Researcher: The target is the actinomycete small ribosomal subunit protein bS18: MPPRRTDRKPAKNRPNPLDPAITYIDYKDTDLLRKFISDRGKIRSRRVTRVTAQQQRLLTRAIKNAREMALLPYSGR

The starting binder is a nanobody, numbered sequentially along its chain: QLQLVESGGGLVQAGGSMRLSCAASRNSDFDAAGWHRQAPGKQRELVAKIIDGSTSYADSVKGRFTISRDNTKNTVYLQMNSLKVEDTAVYYCAAIETGSSEKYWGQGTQVTVSS

Predicted structure:
């Protein structure tokens, strides 16, 4: 039996889950996009998510597309 | 460069039917298309979408509206049946190009349903 079998997620300030070389973020991948949206529906700031400026622009475009196609709500997650 | 051109709007009596068309100006691969509408004084709302062949509808139009696509003509359609006065709006088509996620909008076409 392994000595540490905790599945507890890290607290807030999770590492940036995006590939550093990413050039495209799929607006249909709503599970990914939700990681960057607060409970109140705001796109989380780079200070919290540690994404690059380019990654933030890709996220913003993908989230906008997802909302306009009714894959994500405008408020909430 | 790429343009979406809507057609088919106009005046129709309540209970009637109308078909809207949205043609792309060149051959392009879209993974998503949809129809939005905006009534006077209201926010624009999505009424129908097709993403990778899967269709979905707003509750207010389910069972009355059908979105379809003809890939050989680069055209997306909205069949509207059992029209109601509250369906009166400007209807816009939108499409998202595969890979780039670039979104394109049509100019809008007026649909007016008279009682």
């Amino acid at each position: 039996m392994p000595p540490r079998r905790t599945d507890r997620k890290p607290a807030k300030n999770r590492p940036n889950p995006l590939d550093p070389a990413i050039t495209y973020i799929d607006y249909k991948d709503t599970d990914l996009l939700r990681k960057f949206i607060s409970d109140r529906g705001k796109i989380r700031s780079r200070r919290v998510t540690r994404v690059t400026a380019q990654q933030q622009r890709l996220l913003t475009r993908a989230i906008k597309n997802a909302r306009e196609m009714a894959l994500l709500p405008y408020s909430g997650r | 460069q790429l343009q979406l051109v809507e057609s088919g709007g106009g005046l129709v009596q309540a209970g009637g039917s109308m078909r809207l068309s949205c043609a792309a100006s060149r051959n392009s691969d879209f993974d998503a298309a949809g129809w939005h509408r905006q009534a006077p004084g209201k926010q624009r709302e999505l009424v129908a979408k097709i993403i990778d062949g899967s269709t979905s509808y707003a509750d207010s139009v389910k069972g009355r509206f059908t979105i379809s696509r003809d890939n050989t003509k680069n055209t997306v359609y909205l069949q509207m049946n059992s029209l109601k006065v509250e369906d009166t709006a400007v209807y816009y088509c939108a499409a998202i190009e595969t890979g780039s996620s670039e979104k394109y909008w049509g100019q809008g076409t007026q649909v007016t349903v008279s009682s």

How does it sit on the target?

Modeller: It cannot be placed with any confidence. All structures and binding effects here are computed, not measured in a laboratory.

Researcher: Do I96S and S101K together, in the binder's CDR3 loop, weaken binding?

Modeller: Yes, they are predicted to. The pair removes a hydrophobic side chain and adds a positive charge, but neither design has a reliable pose to show which matters.

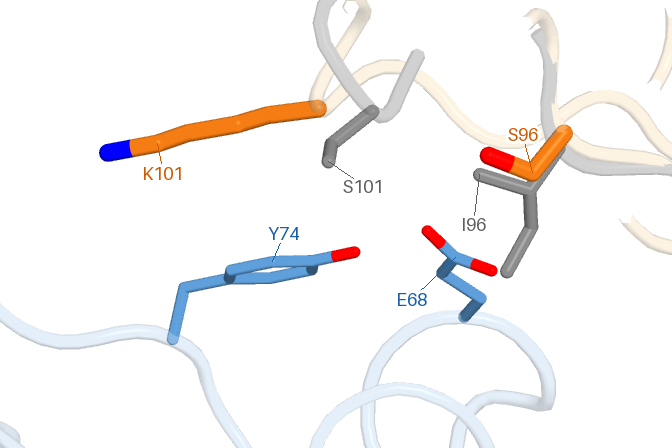
I96S and S101K near target Glu68 and Tyr74, with the old binder laid onto the new pose, old side chains gray, new ones orange and target residues blue. Throughout, dashed lines are the polar contacts of just the one model drawn; the discussion ignores those that don't recur across predictions.

Researcher: Assess whether G99P with S100D, also in CDR3, damages binding.

Modeller: It does; predicted binding suffers. Proline restricts the backbone and aspartate adds charge, though the uncertain placement leaves the cause open.

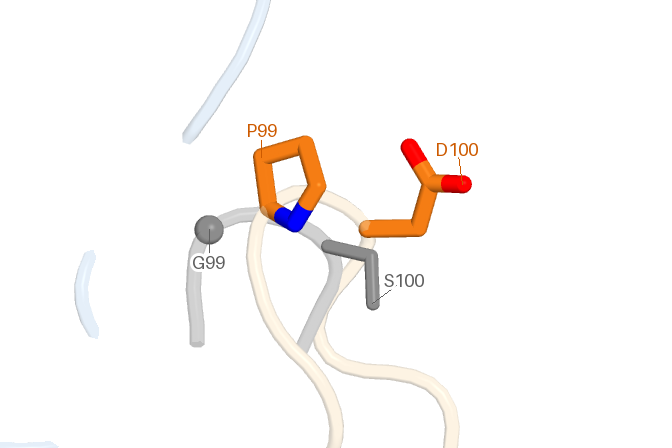
G99P and S100D, with no target residue near enough to draw.

Researcher: Does S101R favour binding or disfavour it?

Modeller: The prediction disfavours it. A small polar side chain becomes long and charged, with no dependable contacts to explain the loss.

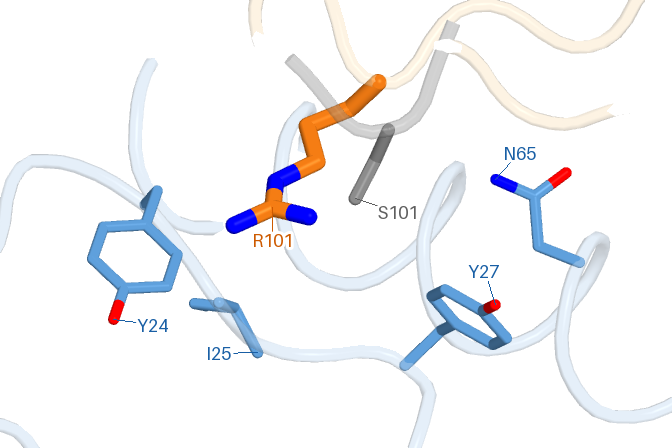
S101R with target Tyr24, Ile25, Tyr27 and Asn65.

Researcher: Does the S100G mutant weaken or strengthen the association?

Modeller: It weakens the modelled association. Glycine may loosen the loop, but the pose remains unsettled.

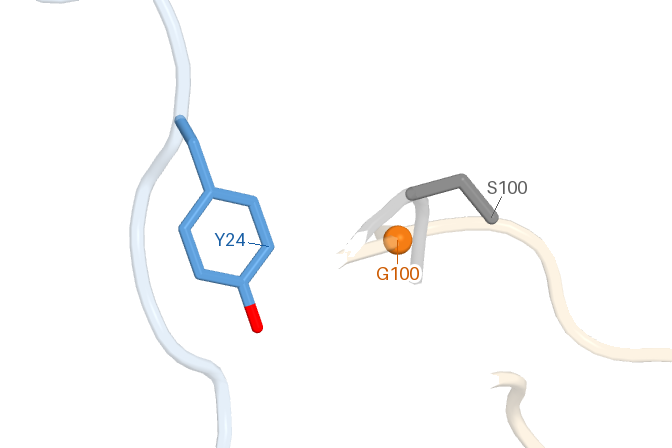
S100G beside target Tyr24.

Researcher: Does D31Y, in CDR1, weaken binding?

Modeller: Yes, as computed. An aromatic ring replaces a carboxylate, again without a trustworthy pose. The starting design remains the incumbent.

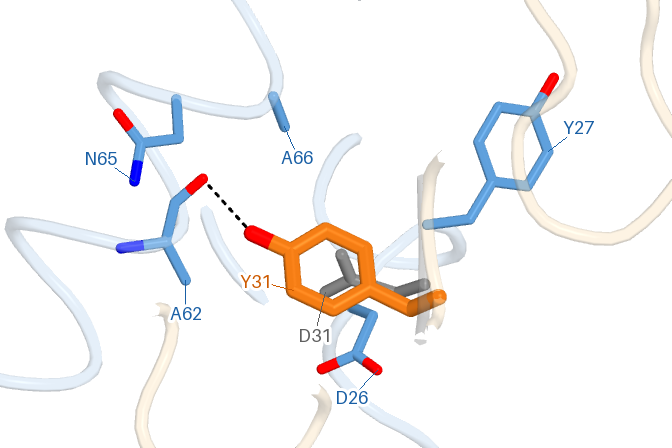
D31Y near target Asp26, Tyr27 and Asn65, with the old binder laid onto the new pose.

Researcher: Is S100T damaging to binding?

Modeller: It isn't; predicted binding improves, and this mutant becomes the incumbent. The binder can now be placed, with its Thr100 backbone hydrogen-bonding to target Arg61. That bond doesn't involve the side chain, so threonine's branching may help by shaping the loop.

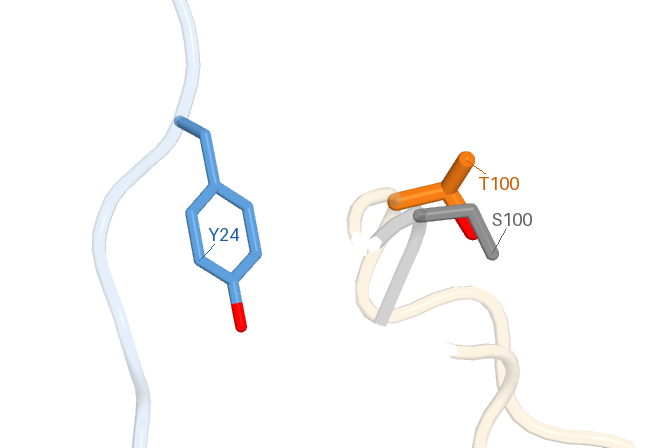
S100T beside target Tyr24.

Researcher: Do A32G in CDR1 and E102D in CDR3 together favour binding or disfavour it?

Modeller: They favour it in the prediction, and both are carried forward. Binder position 32 still only grazes target Tyr27 and Met69, and position 102 keeps its salt bridge to target Arg61. Elsewhere, binder Lys49 gains a hydrogen bond to the target's Ala70 backbone, while binder Asp31 comes near the similarly charged target Asp26. This comparison alone cannot divide the credit.

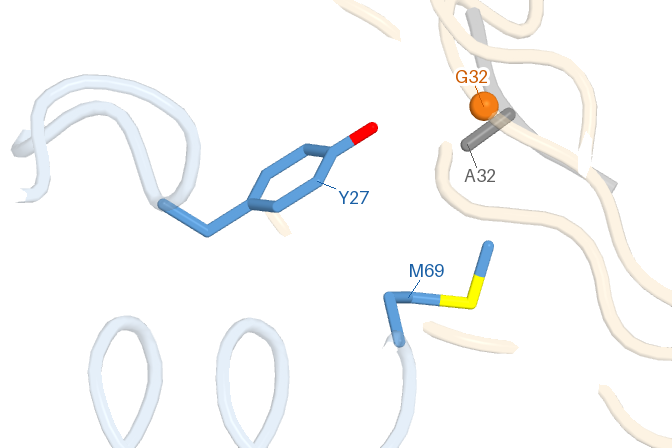
A32G with target Tyr27 and Met69.

Researcher: Does the reversal D102E weaken or strengthen the association?

Modeller: Neither, as modelled, so the incumbent keeps Asp102. Both acids pair with target Arg61, apparently regardless of length. That suggests A32G supplies most of the preceding gain.

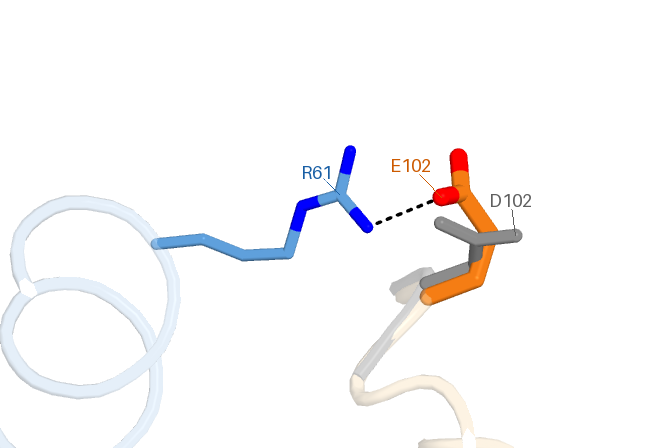
D102E with target Arg61.

Researcher: Does S101P weaken binding?

Modeller: Yes, it is expected to. Binder Ser101 hydrogen-bonds to the backbone of target Ile25, which proline, lacking a hydroxyl, cannot do. Proline keeps the packing against target Arg61 and the backbone bond to Asn65, and adds contact with Tyr24, but binder Thr100 loses its bond to Arg61. The added packing seems not to repay the lost hydrogen bonds.

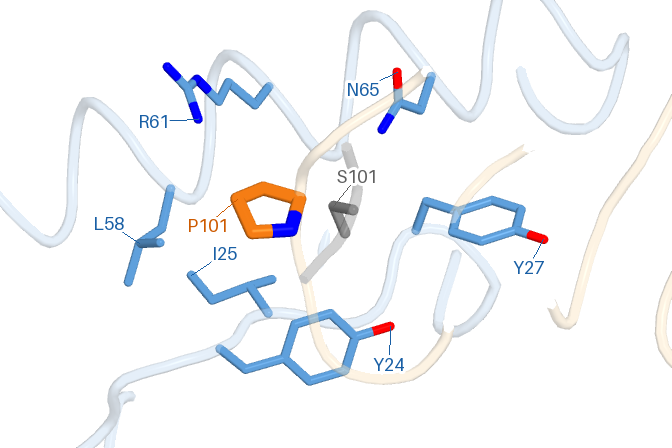
S101P among target Tyr24, Ile25, Arg61 and Asn65.

Researcher: Assess whether K103V, in CDR3, damages binding.

Modeller: It does; computed binding suffers badly. Binder Lys103 lies against target Asn65 and Glu68, forming a salt bridge with the latter. Valine has neither the reach nor the charge, which probably explains why the mutant has no dependable pose.

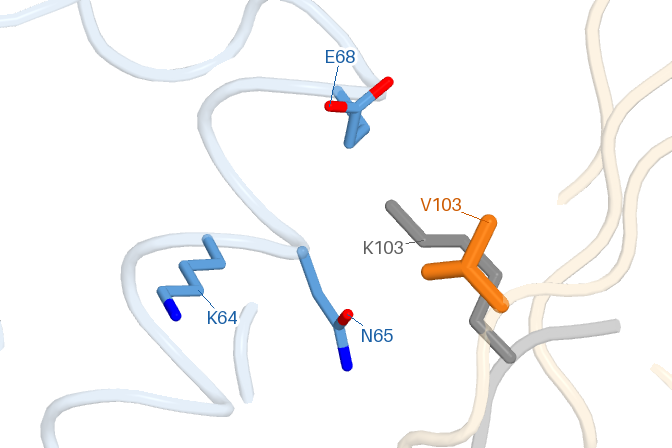
K103V with target Lys64, Asn65 and Glu68.

Researcher: On the present incumbent, does S101R favour binding or disfavour it?

Modeller: The prediction strongly disfavours it. Serine fits against target Arg61 while bonding to Ile25 and Asn65, whereas with arginine the placement becomes uncertain. Its bulk, and its positive charge beside Arg61, may both be unwelcome.

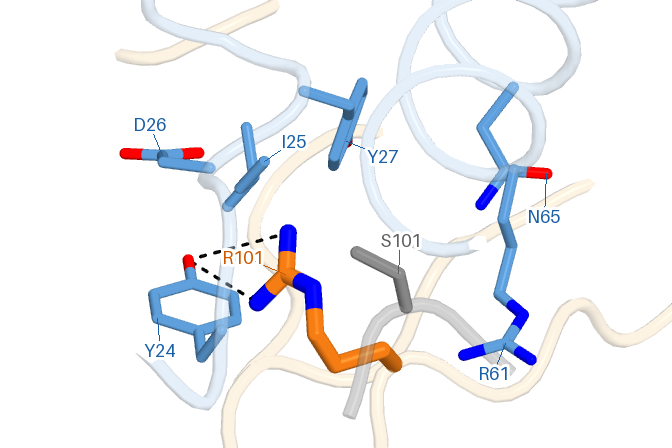
S101R among target Tyr24, Ile25, Arg61 and Asn65.

Researcher: Does T100S weaken or strengthen the association?

Modeller: It is predicted to do neither, and Thr100 stays. The backbone bond to target Arg61 gives way to light contact with Tyr24 and Arg61. Both that bond and threonine's methyl therefore look dispensable here, although threonine helps the starting design. A substitution's value can depend on the surrounding sequence.

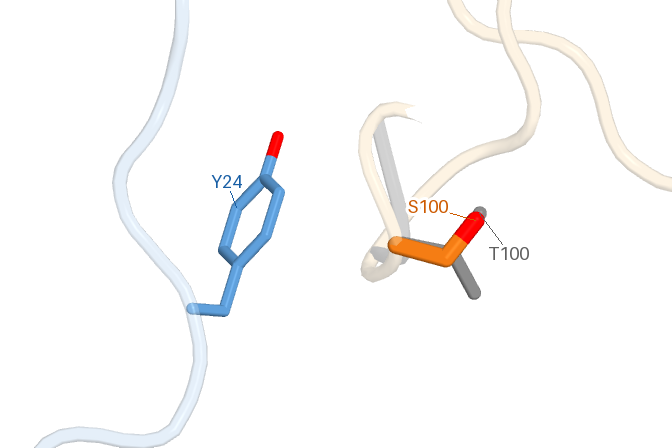
T100S beside target Tyr24.

Researcher: Does A33V, in CDR1, weaken binding?

Modeller: No, it greatly strengthens predicted binding, giving a new incumbent. Alanine and valine both merely brush target Met69, so the contacts don't explain the gain. Perhaps the larger, branched side chain steadies the binder's own loops.

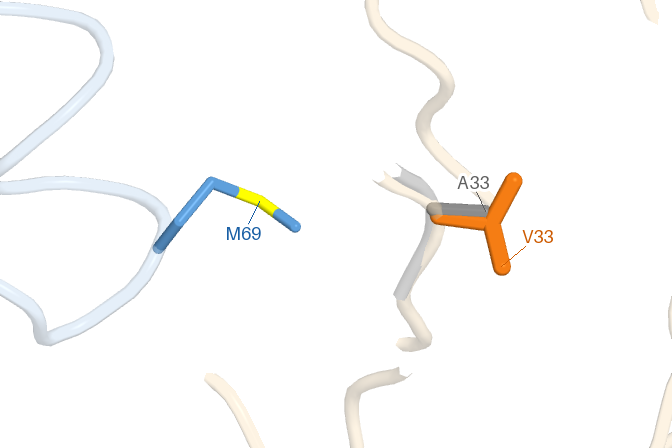
A33V with target Met69.

Researcher: Assess whether G99A damages binding.

Modeller: It does; modelled binding falls sharply. Either residue makes only glancing contact with target Tyr24, which offers no explanation. Glycine may permit a CDR3 backbone shape that is strained once a side chain is added.

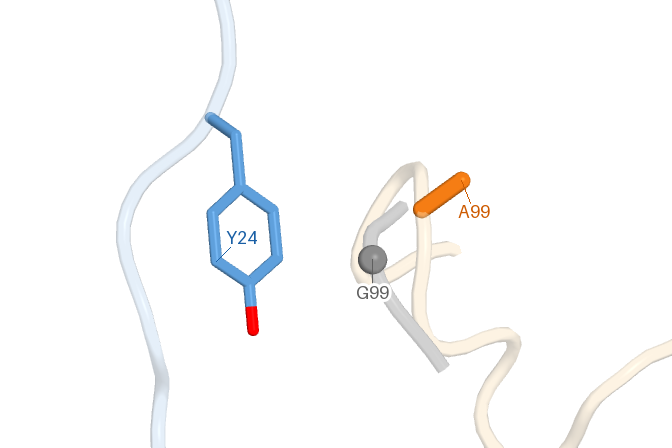
G99A beside target Tyr24.

Researcher: Do I96G and G99M together favour binding or disfavour it?

Modeller: They heavily disfavour it, as computed. Binder Ile96 nestles against target Tyr27, Asn65 and Met69, while the mutant cannot be placed reliably. Removing that packing could be costly, but so could replacing Gly99, and the effects aren't separated.

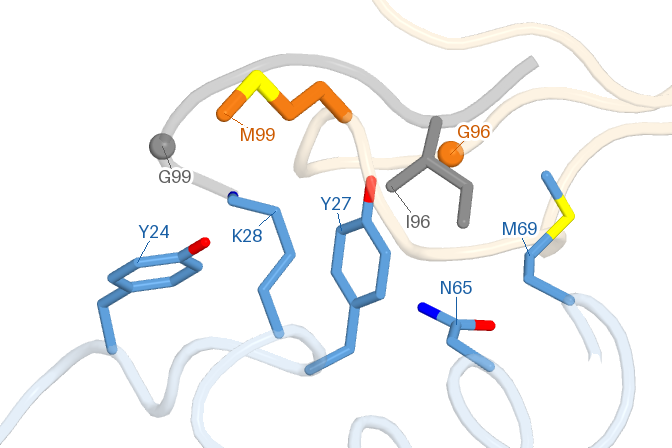
I96G and G99M near target Tyr24, Tyr27, Asn65 and Met69, with the mutant laid onto the earlier design's pose.

Researcher: Does G99A with T100L weaken or strengthen the association?

Modeller: It greatly weakens the predicted association. Binder position 99 still skims target Tyr24, and position 100 keeps its backbone bond to target Arg61, but a hydrogen bond from the incumbent's Gly32 backbone to target Tyr27 is lost. G99A alone already causes a large drop, so leucine's part is unclear.

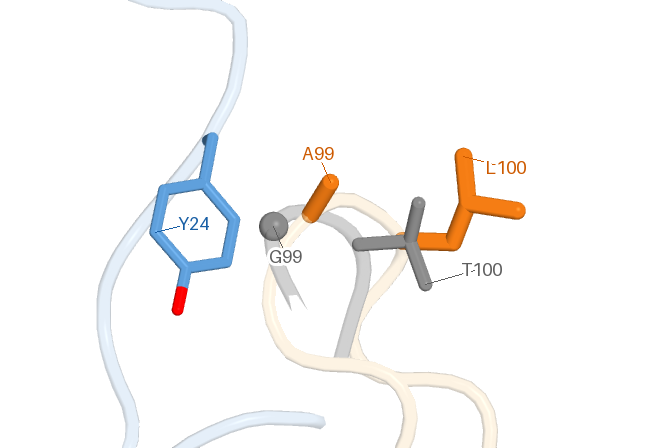
G99A and T100L beside target Tyr24.

Researcher: Which design ranks best overall?

Modeller: The one carrying A32G, A33V, S100T and E102D: QLQLVESGGGLVQAGGSMRLSCAASRNSDFDGVGWHRQAPGKQRELVAKIIDGSTSYADSVKGRFTISRDNTKNTVYLQMNSLKVEDTAVYYCAAIETGTSDKYWGQGTQVTVSS

It is predicted to bind far better than the start, with moderate confidence in its interface.

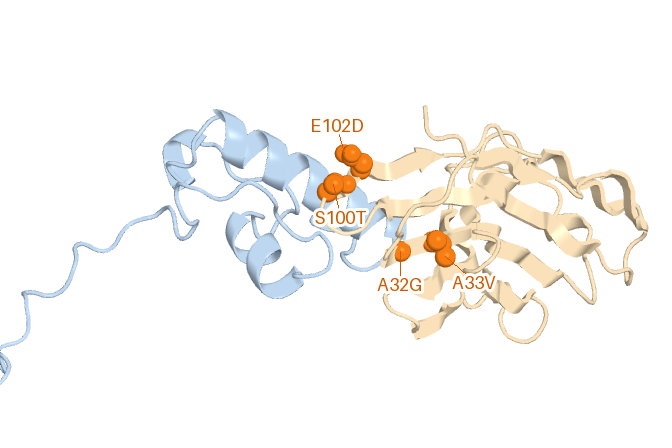
The whole final complex, target pale blue and binder pale orange, with side chains that differ from the start as orange spheres.

Researcher: What does this target want from a binder?

Modeller: The predictions favour hydrophobic packing around target Met69, flanked by complementary charges. Binder Leu46, Lys49, Ile51 and Ile96 all rest against that methionine, with Lys49 also bonding to the target backbone. Binder Asp31 pairs with target Lys28 and contacts Tyr27. Those roles come mainly from the modelled structure, since no single substitution tests them in this pose.

In CDR3, the predictions favour a long, positive side chain at 103 for target Glu68, either acid at 102 for target Arg61, and a small hydroxyl-bearing serine at 101 for the target's Ile25 backbone. Threonine suits binder position 100, with serine comparable in one improved background. Lightly touching binder positions matter too, possibly through loop shape: valine is favoured at 33, and glycine at 99 and probably 32.

The substitutions to avoid, on these predictions, are arginine or proline at 101, valine at 103, and adding a side chain at 99. Shrinking Ile96 also looks risky, though it is only tested alongside other changes.